Nanobody substitutions against a Microviridae nonstructural protein

The target was a nonstructural protein from unclassified Microviridae, possibly a single domain of it.

Target sequence: MKHVVCAVRDSAMGAYMRPFFVPSTGMAVRSFSDEVNRKGEDNAIASHPEDYEIWHVADFDDVSGAFVSPDVGCVRLARAKDLVKEAL

Starting nanobody, numbered sequentially along the chain: QVQLQESGGGLVQAGGSLRLSCAASERIFRFYNLGWFRQAPGREREFLAQITFDGSGTYYAESVKDRTTISRDNAKNTVYLEMNNLNADDTGIYFCAAWTIFGGPKPSSAHYWGQGTQVTVSS

Co-folded model of the target and the binder:
Amino acid sequence: MKHVVCAVRDSAMGAYMRPFFVPSTGMAVRSFSDEVNRKGEDNAIASHPEDYEIWHVADFDDVSGAFVSPDVGCVRLARAKDLVKEAL
Amino acid sequence: QVQLQESGGGLVQAGGSLRLSCAASERIFRFYNLGWFRQAPGREREFLAQITFDGSGTYYAESVKDRTTISRDNAKNTVYLEMNNLNADDTGIYFCAAWTIFGGPKPSSAHYWGQGTQVTVSS
């Protein structure tokens, strides 16, 4: 079975933050969108949405124990700035 | 629609134990880290414990780690907090909280909160 591996990319630093497993790329984007739009403190992504992206960087095969590239290579799933909801 | 629902609070004698439940919607249970805070009157919410959405990690506040256990039951979409050797300082409102995988255990980082359940420890 393949497990989805994602990471947030900080484009200002040109680096990926620590990768993590998620049930699907769709849920990674949903969770990222929730965080982008979370009201409150200690939210660098919401404070600087122009600097952050969510990427699909690998799949983990639990039979072979291998991390493999997605079929088309690493994929940017969304930019934080495109997920910001305007105030009502 | 209720996203997180705590239960199991009430009056407990000093030296006793509590077991709180947090029932979560399926979406939150599967995709969010879940945890517990408490709040004594006039104080800020205090982090107690967190379990990762996949169950691979558990984290505890230093002040309670020796007597506290967080666990999850995937069949019931429920997270539990067990705490032993209770004393009066454990009195307060206990909250279930949910973080995206991007947020830390701080109150300001939680995306969802339950309504809380009162725990009162009598001596």

All structures and binding outcomes here came from computational prediction, and none was measured in an experiment.

1. With F53W, in the binder's CDR2, predicted affinity fell. Tryptophan is a larger aromatic than phenylalanine, but neither this mutant nor the starting nanobody could be placed reliably on the target, so there were no trustworthy contacts to explain the difference. The starting sequence remained the incumbent.

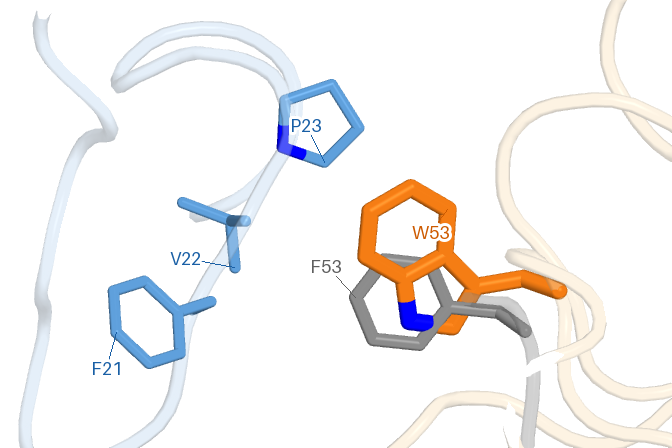
F53W near target Phe21, Val22 and Pro23, with the old side chain in gray, the new one in orange and target residues in blue. Throughout, dashed lines are the polar contacts of just the one model drawn; the text goes by what most predictions agree on, which may be fewer bonds.

2. S109N, in CDR3, was predicted to boost binding. With serine here the model had not settled on a binding mode, whereas Asn109 lay against target Arg38 and hydrogen-bonded to it. Asparagine reaches farther than serine and its amide can both donate and accept hydrogen bonds, which may have suited this polar target loop. The mutant became the incumbent.

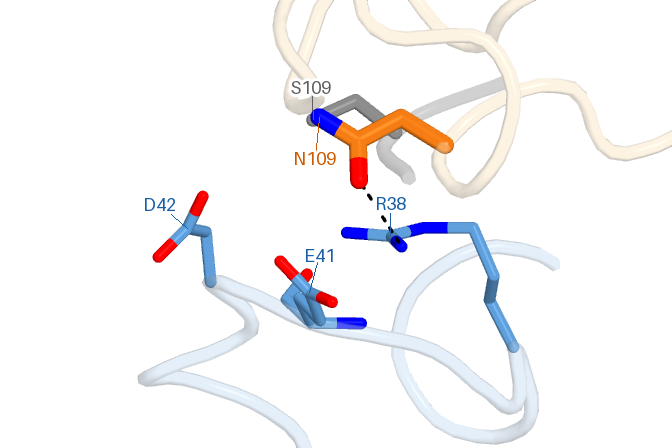
S109N with target Arg38, Glu41 and Asp42.

3. F31E, in CDR1, increased predicted affinity greatly. Binder Phe31 had rested on target Phe20, Val22, Pro23, Met27 and Ser31. Glu31 kept only Met27 from that group and added a salt bridge to target Arg30.

The surrounding contacts shifted too. Binder Arg27 gained a salt bridge to target Asp34, binder Tyr32 moved from target Ser31 to Asp34, and binder Phe53 met target Pro23. Meanwhile, binder Arg30 left that proline and binder Tyr112 lost its hydrogen bond to Asp34. Pairing charges along the target helix, together with this repacking, apparently outweighed the lost aromatic contacts. F31E was carried forward alongside S109N.

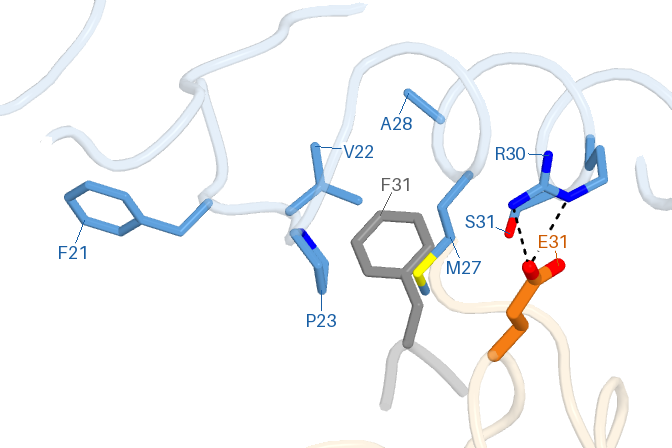
F31E with target Phe21, Val22, Pro23, Met27, Ala28, Arg30 and Ser31.

4. Combining I101Y and F102Y in CDR3 made predicted affinity fall sharply. In the incumbent, Ile101 touched target Phe20 and Ser31, while Phe102 nestled among target Val8, Phe20, Ser31, Phe32 and Glu35. The mutant had no dependable docking arrangement. Extra bulk at 101 or a hydroxyl in the largely hydrophobic surroundings of 102 could have been responsible, but the two effects could not be separated. Both substitutions were dropped.

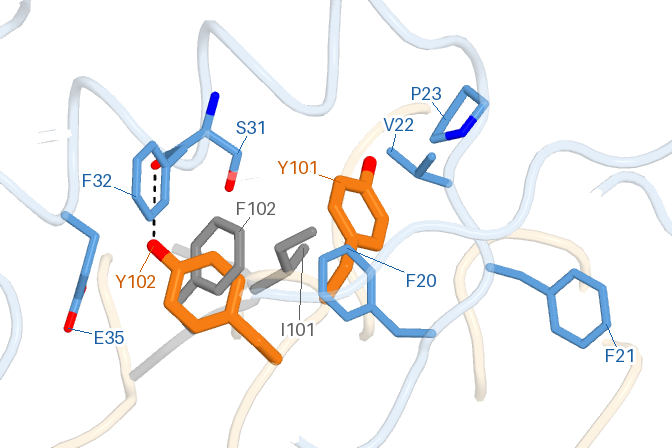
I101Y and F102Y with target Phe20, Phe21, Val22, Pro23, Ser31, Phe32 and Glu35.

5. G104K, also in CDR3, left predicted affinity about the same. Gly104 had made no consistent contact with the target, and Lys104 only grazed target Asp42. A lysine near an aspartate looks attractive on paper, but such a glancing encounter probably adds little when water can solvate both charges. The incumbent stayed.

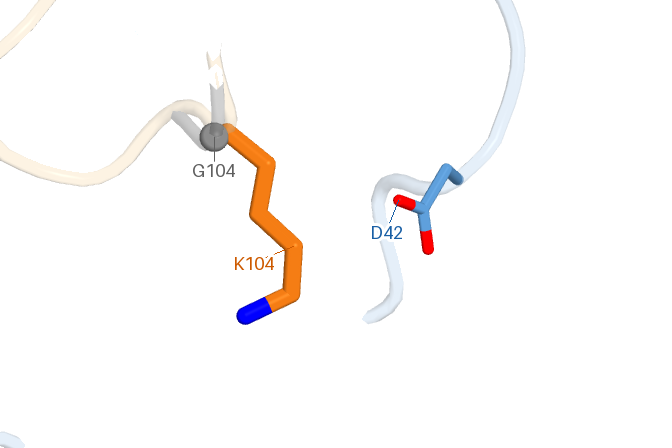
G104K with target Asp42.

6. The pair E31I and T100N, in CDR1 and CDR3, was predicted to diminish binding severely. Binder Glu31 had touched target Met27 and formed the salt bridge to target Arg30. Thr100 had sat against target Asp34 and Glu35, hydrogen-bonding to the latter. With both replaced, the model no longer found a convincing complex. Two polar links to the same helix had been altered at once, so this mutant alone could not show which mattered more. Neither change was kept.

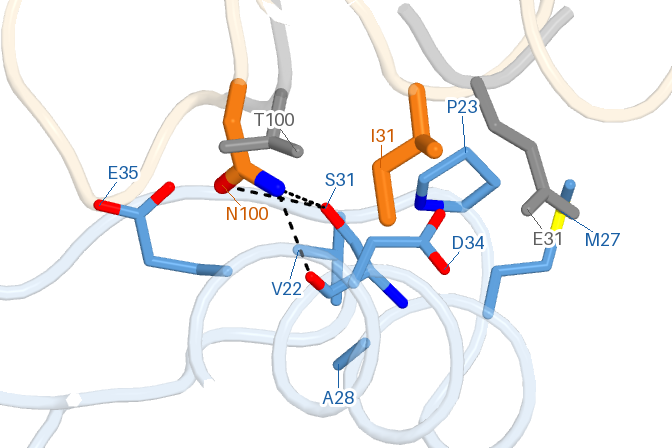
E31I and T100N with target Val22, Pro23, Met27, Ala28, Ser31, Asp34 and Glu35.

7. R27D in CDR1 together with F102H in CDR3 produced a large decrease in predicted affinity. Binder Arg27 had formed a salt bridge with target Asp34, although it also lay against the like-charged target Arg30. Aspartate would remove that repulsion but put a negative charge near Asp34. Histidine, for its part, offered a smaller, more polar ring where Phe102 had met target Val8, Phe20 and Phe32. Either change might have hurt, and the mutant's placement was too uncertain to tell. The incumbent was retained.

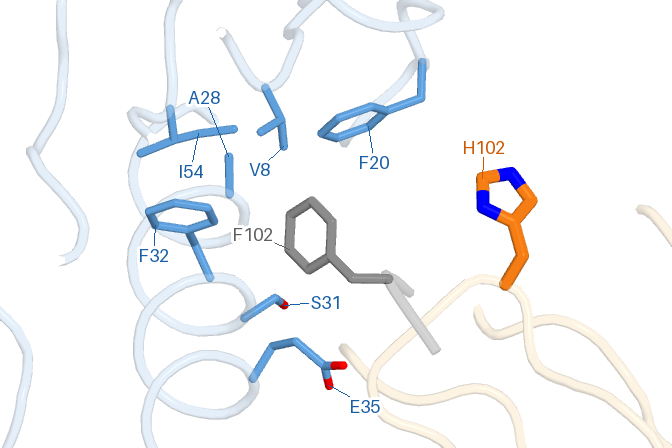
F102H, with the mutant laid onto the earlier design's pose, among target Val8, Phe20, Ala28, Ser31, Phe32, Glu35 and Ile54.

8. When P105R and P107A were introduced together in CDR3, predicted affinity rose. Neither position touched the target consistently before or after, so direct contacts did not explain the gain. Proline restricts the backbone, and removing two may have let the loop present its neighboring residues more comfortably, but that is conjecture. Neither substitution could be credited alone. Both joined S109N and F31E in the new incumbent.

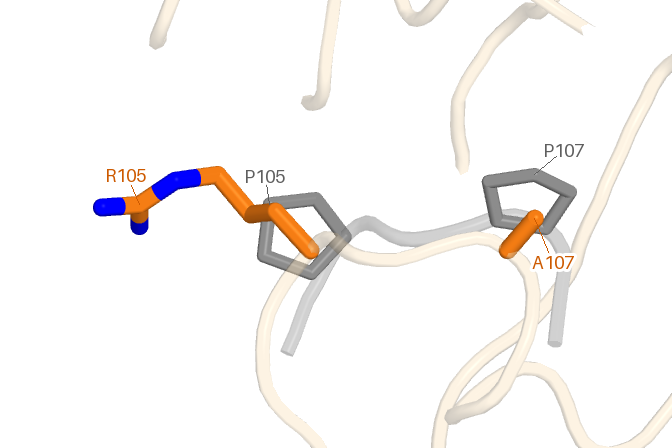
P105R and P107A, with no target residue close enough to be drawn.

9. I101Y with S108W, both in CDR3, lowered predicted affinity steeply. Ile101 had contacted target Phe20 and Ser31. Ser108 had hydrogen-bonded to target Asp42, packed against it, and made a backbone hydrogen bond with target Arg38. No reliable complex emerged with the two large aromatics in place. Tryptophan seemed a poor match for a small polar site, though tyrosine at 101 had now appeared in two mutants that lost their binding mode. The blame could not be assigned, and both were discarded.

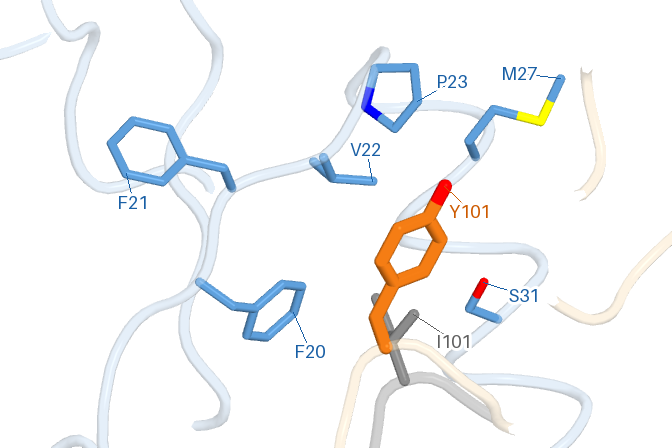
I101Y with target Phe20, Phe21, Val22, Pro23, Met27 and Ser31.

10. T100N on its own was predicted to diminish binding greatly. Binder Asn100 lay against target Ser31 and hydrogen-bonded to its backbone, giving up the threonine's packing on target Asp34 and Glu35 and its hydrogen bond to Glu35. Swapping one polar side chain for another was therefore not harmless. The short, branched threonine probably held its hydroxyl just where the carboxylate could use it. Thr100 stayed.

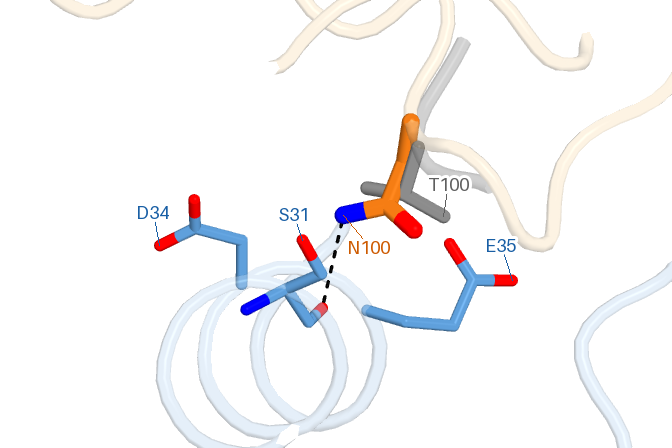
T100N with target Ser31, Asp34 and Glu35.

11. S56G, in CDR2, made no appreciable difference to predicted affinity. Neither the serine nor the glycine had a persistent contact with the target. Removing a small side chain outside the interface presumably cost little and offered nothing new, and the incumbent was unchanged.

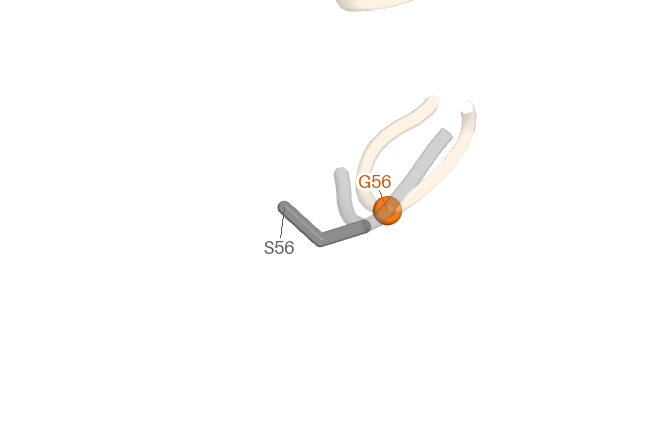
S56G, with no target residue near enough to be shown.

12. Predicted affinity fell a long way with G103M in CDR3. Gly103 had only brushed target Glu35, whereas Met103 packed against both Glu35 and target Arg38. The added contact evidently did not help. A nonpolar side chain may have crowded those charged residues, or the loop may have needed glycine's backbone freedom right next to Phe102. The glycine was kept.

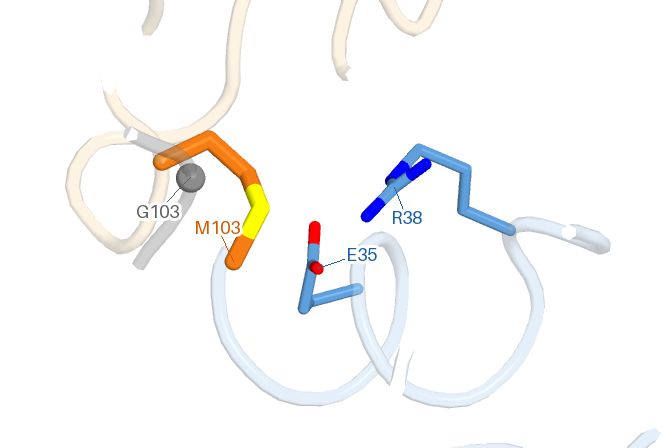
G103M with target Glu35 and Arg38.

13. E31I alone caused a large decrease in predicted affinity. Binder Ile31 spread across target Val22, Pro23, Met27 and Ser31, much as the original phenylalanine had, but could not form the salt bridge to target Arg30.

Elsewhere, binder Arg30 picked up target Met27 while binder Phe53 lost it, and Ile101 came off target Ser31. Binder Lys106 gained a salt bridge to target Asp42 and Asn109 a hydrogen bond to the backbone of target Glu41, but Ser108 lost its hydrogen bond to Asp42. Both hydrophobic residues seen at position 31 had now done much worse than glutamate, suggesting that the charge pair was worth more than broader packing. Glu31 remained.

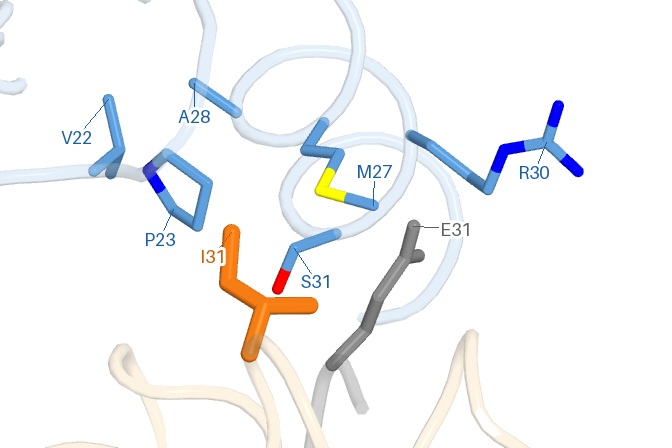
E31I with target Val22, Pro23, Met27, Ala28, Arg30 and Ser31.

14. F102W, in CDR3, was predicted to weaken binding substantially. Trp102 still touched target Val8, Phe20, Ser31, Phe32 and Glu35, but missed target Ile54, which Phe102 reached in the incumbent. Farther along the loop, Ser108 lost its hydrogen bonds with target Arg38 and Asp42, while Lys106 gained a salt bridge to Asp42. The larger ring may have seated less deeply and displaced the loop. The incumbent kept its phenylalanine.

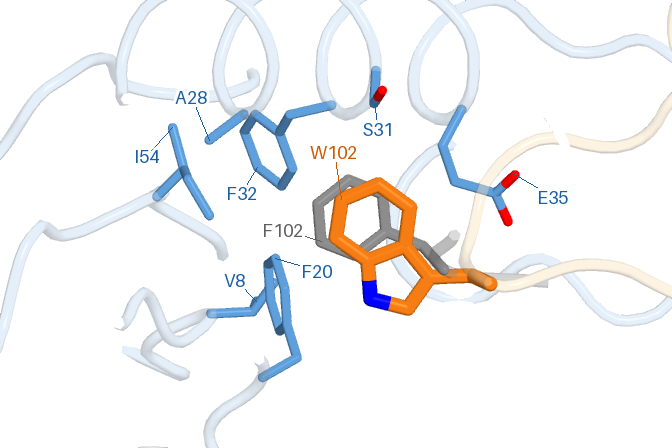
F102W with target Val8, Phe20, Ala28, Ser31, Phe32, Glu35 and Ile54.

15. With T100S, predicted affinity decreased, though less than it had with asparagine. Binder Ser100 preserved the hydrogen bond to target Glu35 but lost the packing against Asp34 and Glu35. Read together, the two single substitutions suggested that threonine did two jobs: its hydroxyl bonded to the carboxylate, and its methyl group helped it fit against the helix. Serine supplied only the first and was not adopted.

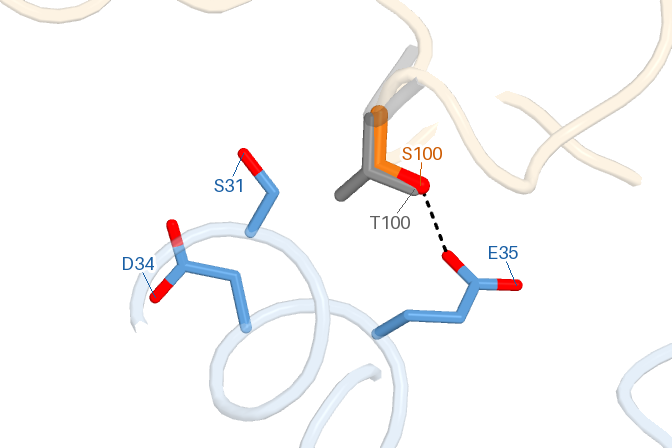
T100S with target Ser31, Asp34 and Glu35.

16. H111W, in CDR3, brought a steep fall in predicted affinity. His111 had lain against target Asp34 and Arg38, and Trp111 kept both while extending to target Asn37. Binder Asn109 also gained packing on Arg38, and Lys106 a salt bridge to target Asp42. However, Phe102 lost target Ile54 and Ser108 lost its hydrogen bond to Asp42. As with F102W, a bigger ring seemed to disturb contacts elsewhere along the loop. The substitution was rejected.

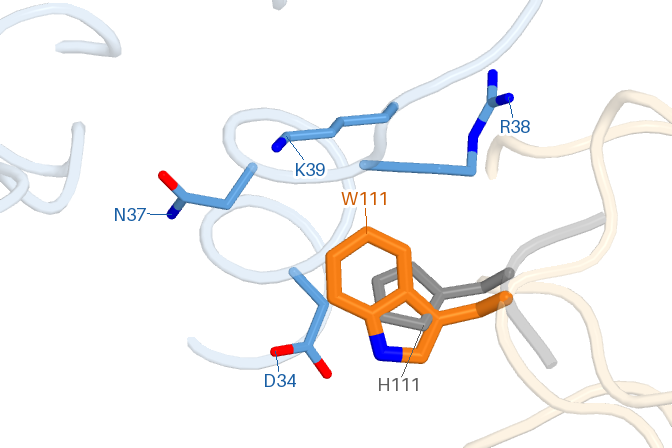
H111W with target Asp34, Asn37, Arg38 and Lys39.

The best design overall was mutant 8, carrying F31E, P105R, P107A and S109N. Its predicted affinity was far above that of the starting nanobody, and its interface was modelled with confidence.

Final sequence: QVQLQESGGGLVQAGGSLRLSCAASERIFREYNLGWFRQAPGREREFLAQITFDGSGTYYAESVKDRTTISRDNAKNTVYLEMNNLNADDTGIYFCAAWTIFGGRKASNAHYWGQGTQVTVSS

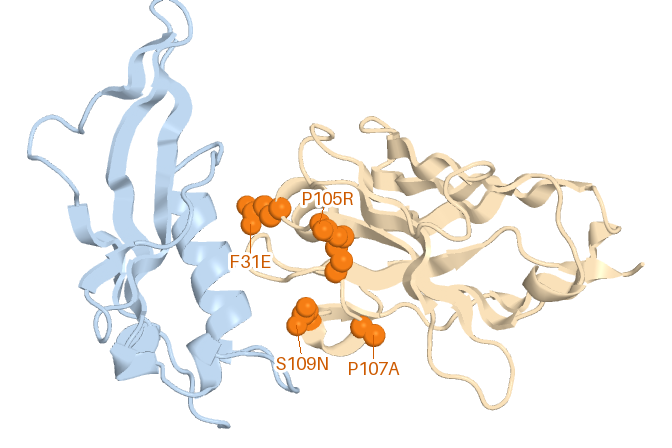
The whole final complex, with the target in pale blue, the binder in pale orange and the side chains that differ from the start as orange spheres.

For this target, the predictions favored a compact hydrophobic core flanked by well-placed polar partners. Phenylalanine was preferred at binder position 102, reaching target Val8, Phe20, Phe32 and Ile54. Ile101 beside it covered target Phe20 and Ser31, and binder Phe53 rested on target Pro23 and Met27.

Along the target helix, the models favored glutamate at binder 31 to pair with target Arg30, and threonine at 100 to pack and hydrogen-bond at target Glu35. Binder Arg27, Tyr32 and His111 gathered around target Asp34. At the adjoining target loop, the small polar Ser108 and Asn109 hydrogen-bonded with Arg38 and Asp42. Of these residues, Arg27, Ile101 and Ser108 were changed only in pairs and Tyr32 not at all, so their individual importance remained uncertain. Replacing the prolines at 105 and 107 together was also favored, without direct contact.

The predictions argued against hydrophobic residues at 31, serine or asparagine at 100, methionine at 103, and tryptophan at 102 or 111. Touching more of the target was not enough, and the preferred side chains were those that fitted while preserving the key salt bridge at 31 and the hydrogen bonds of CDR3.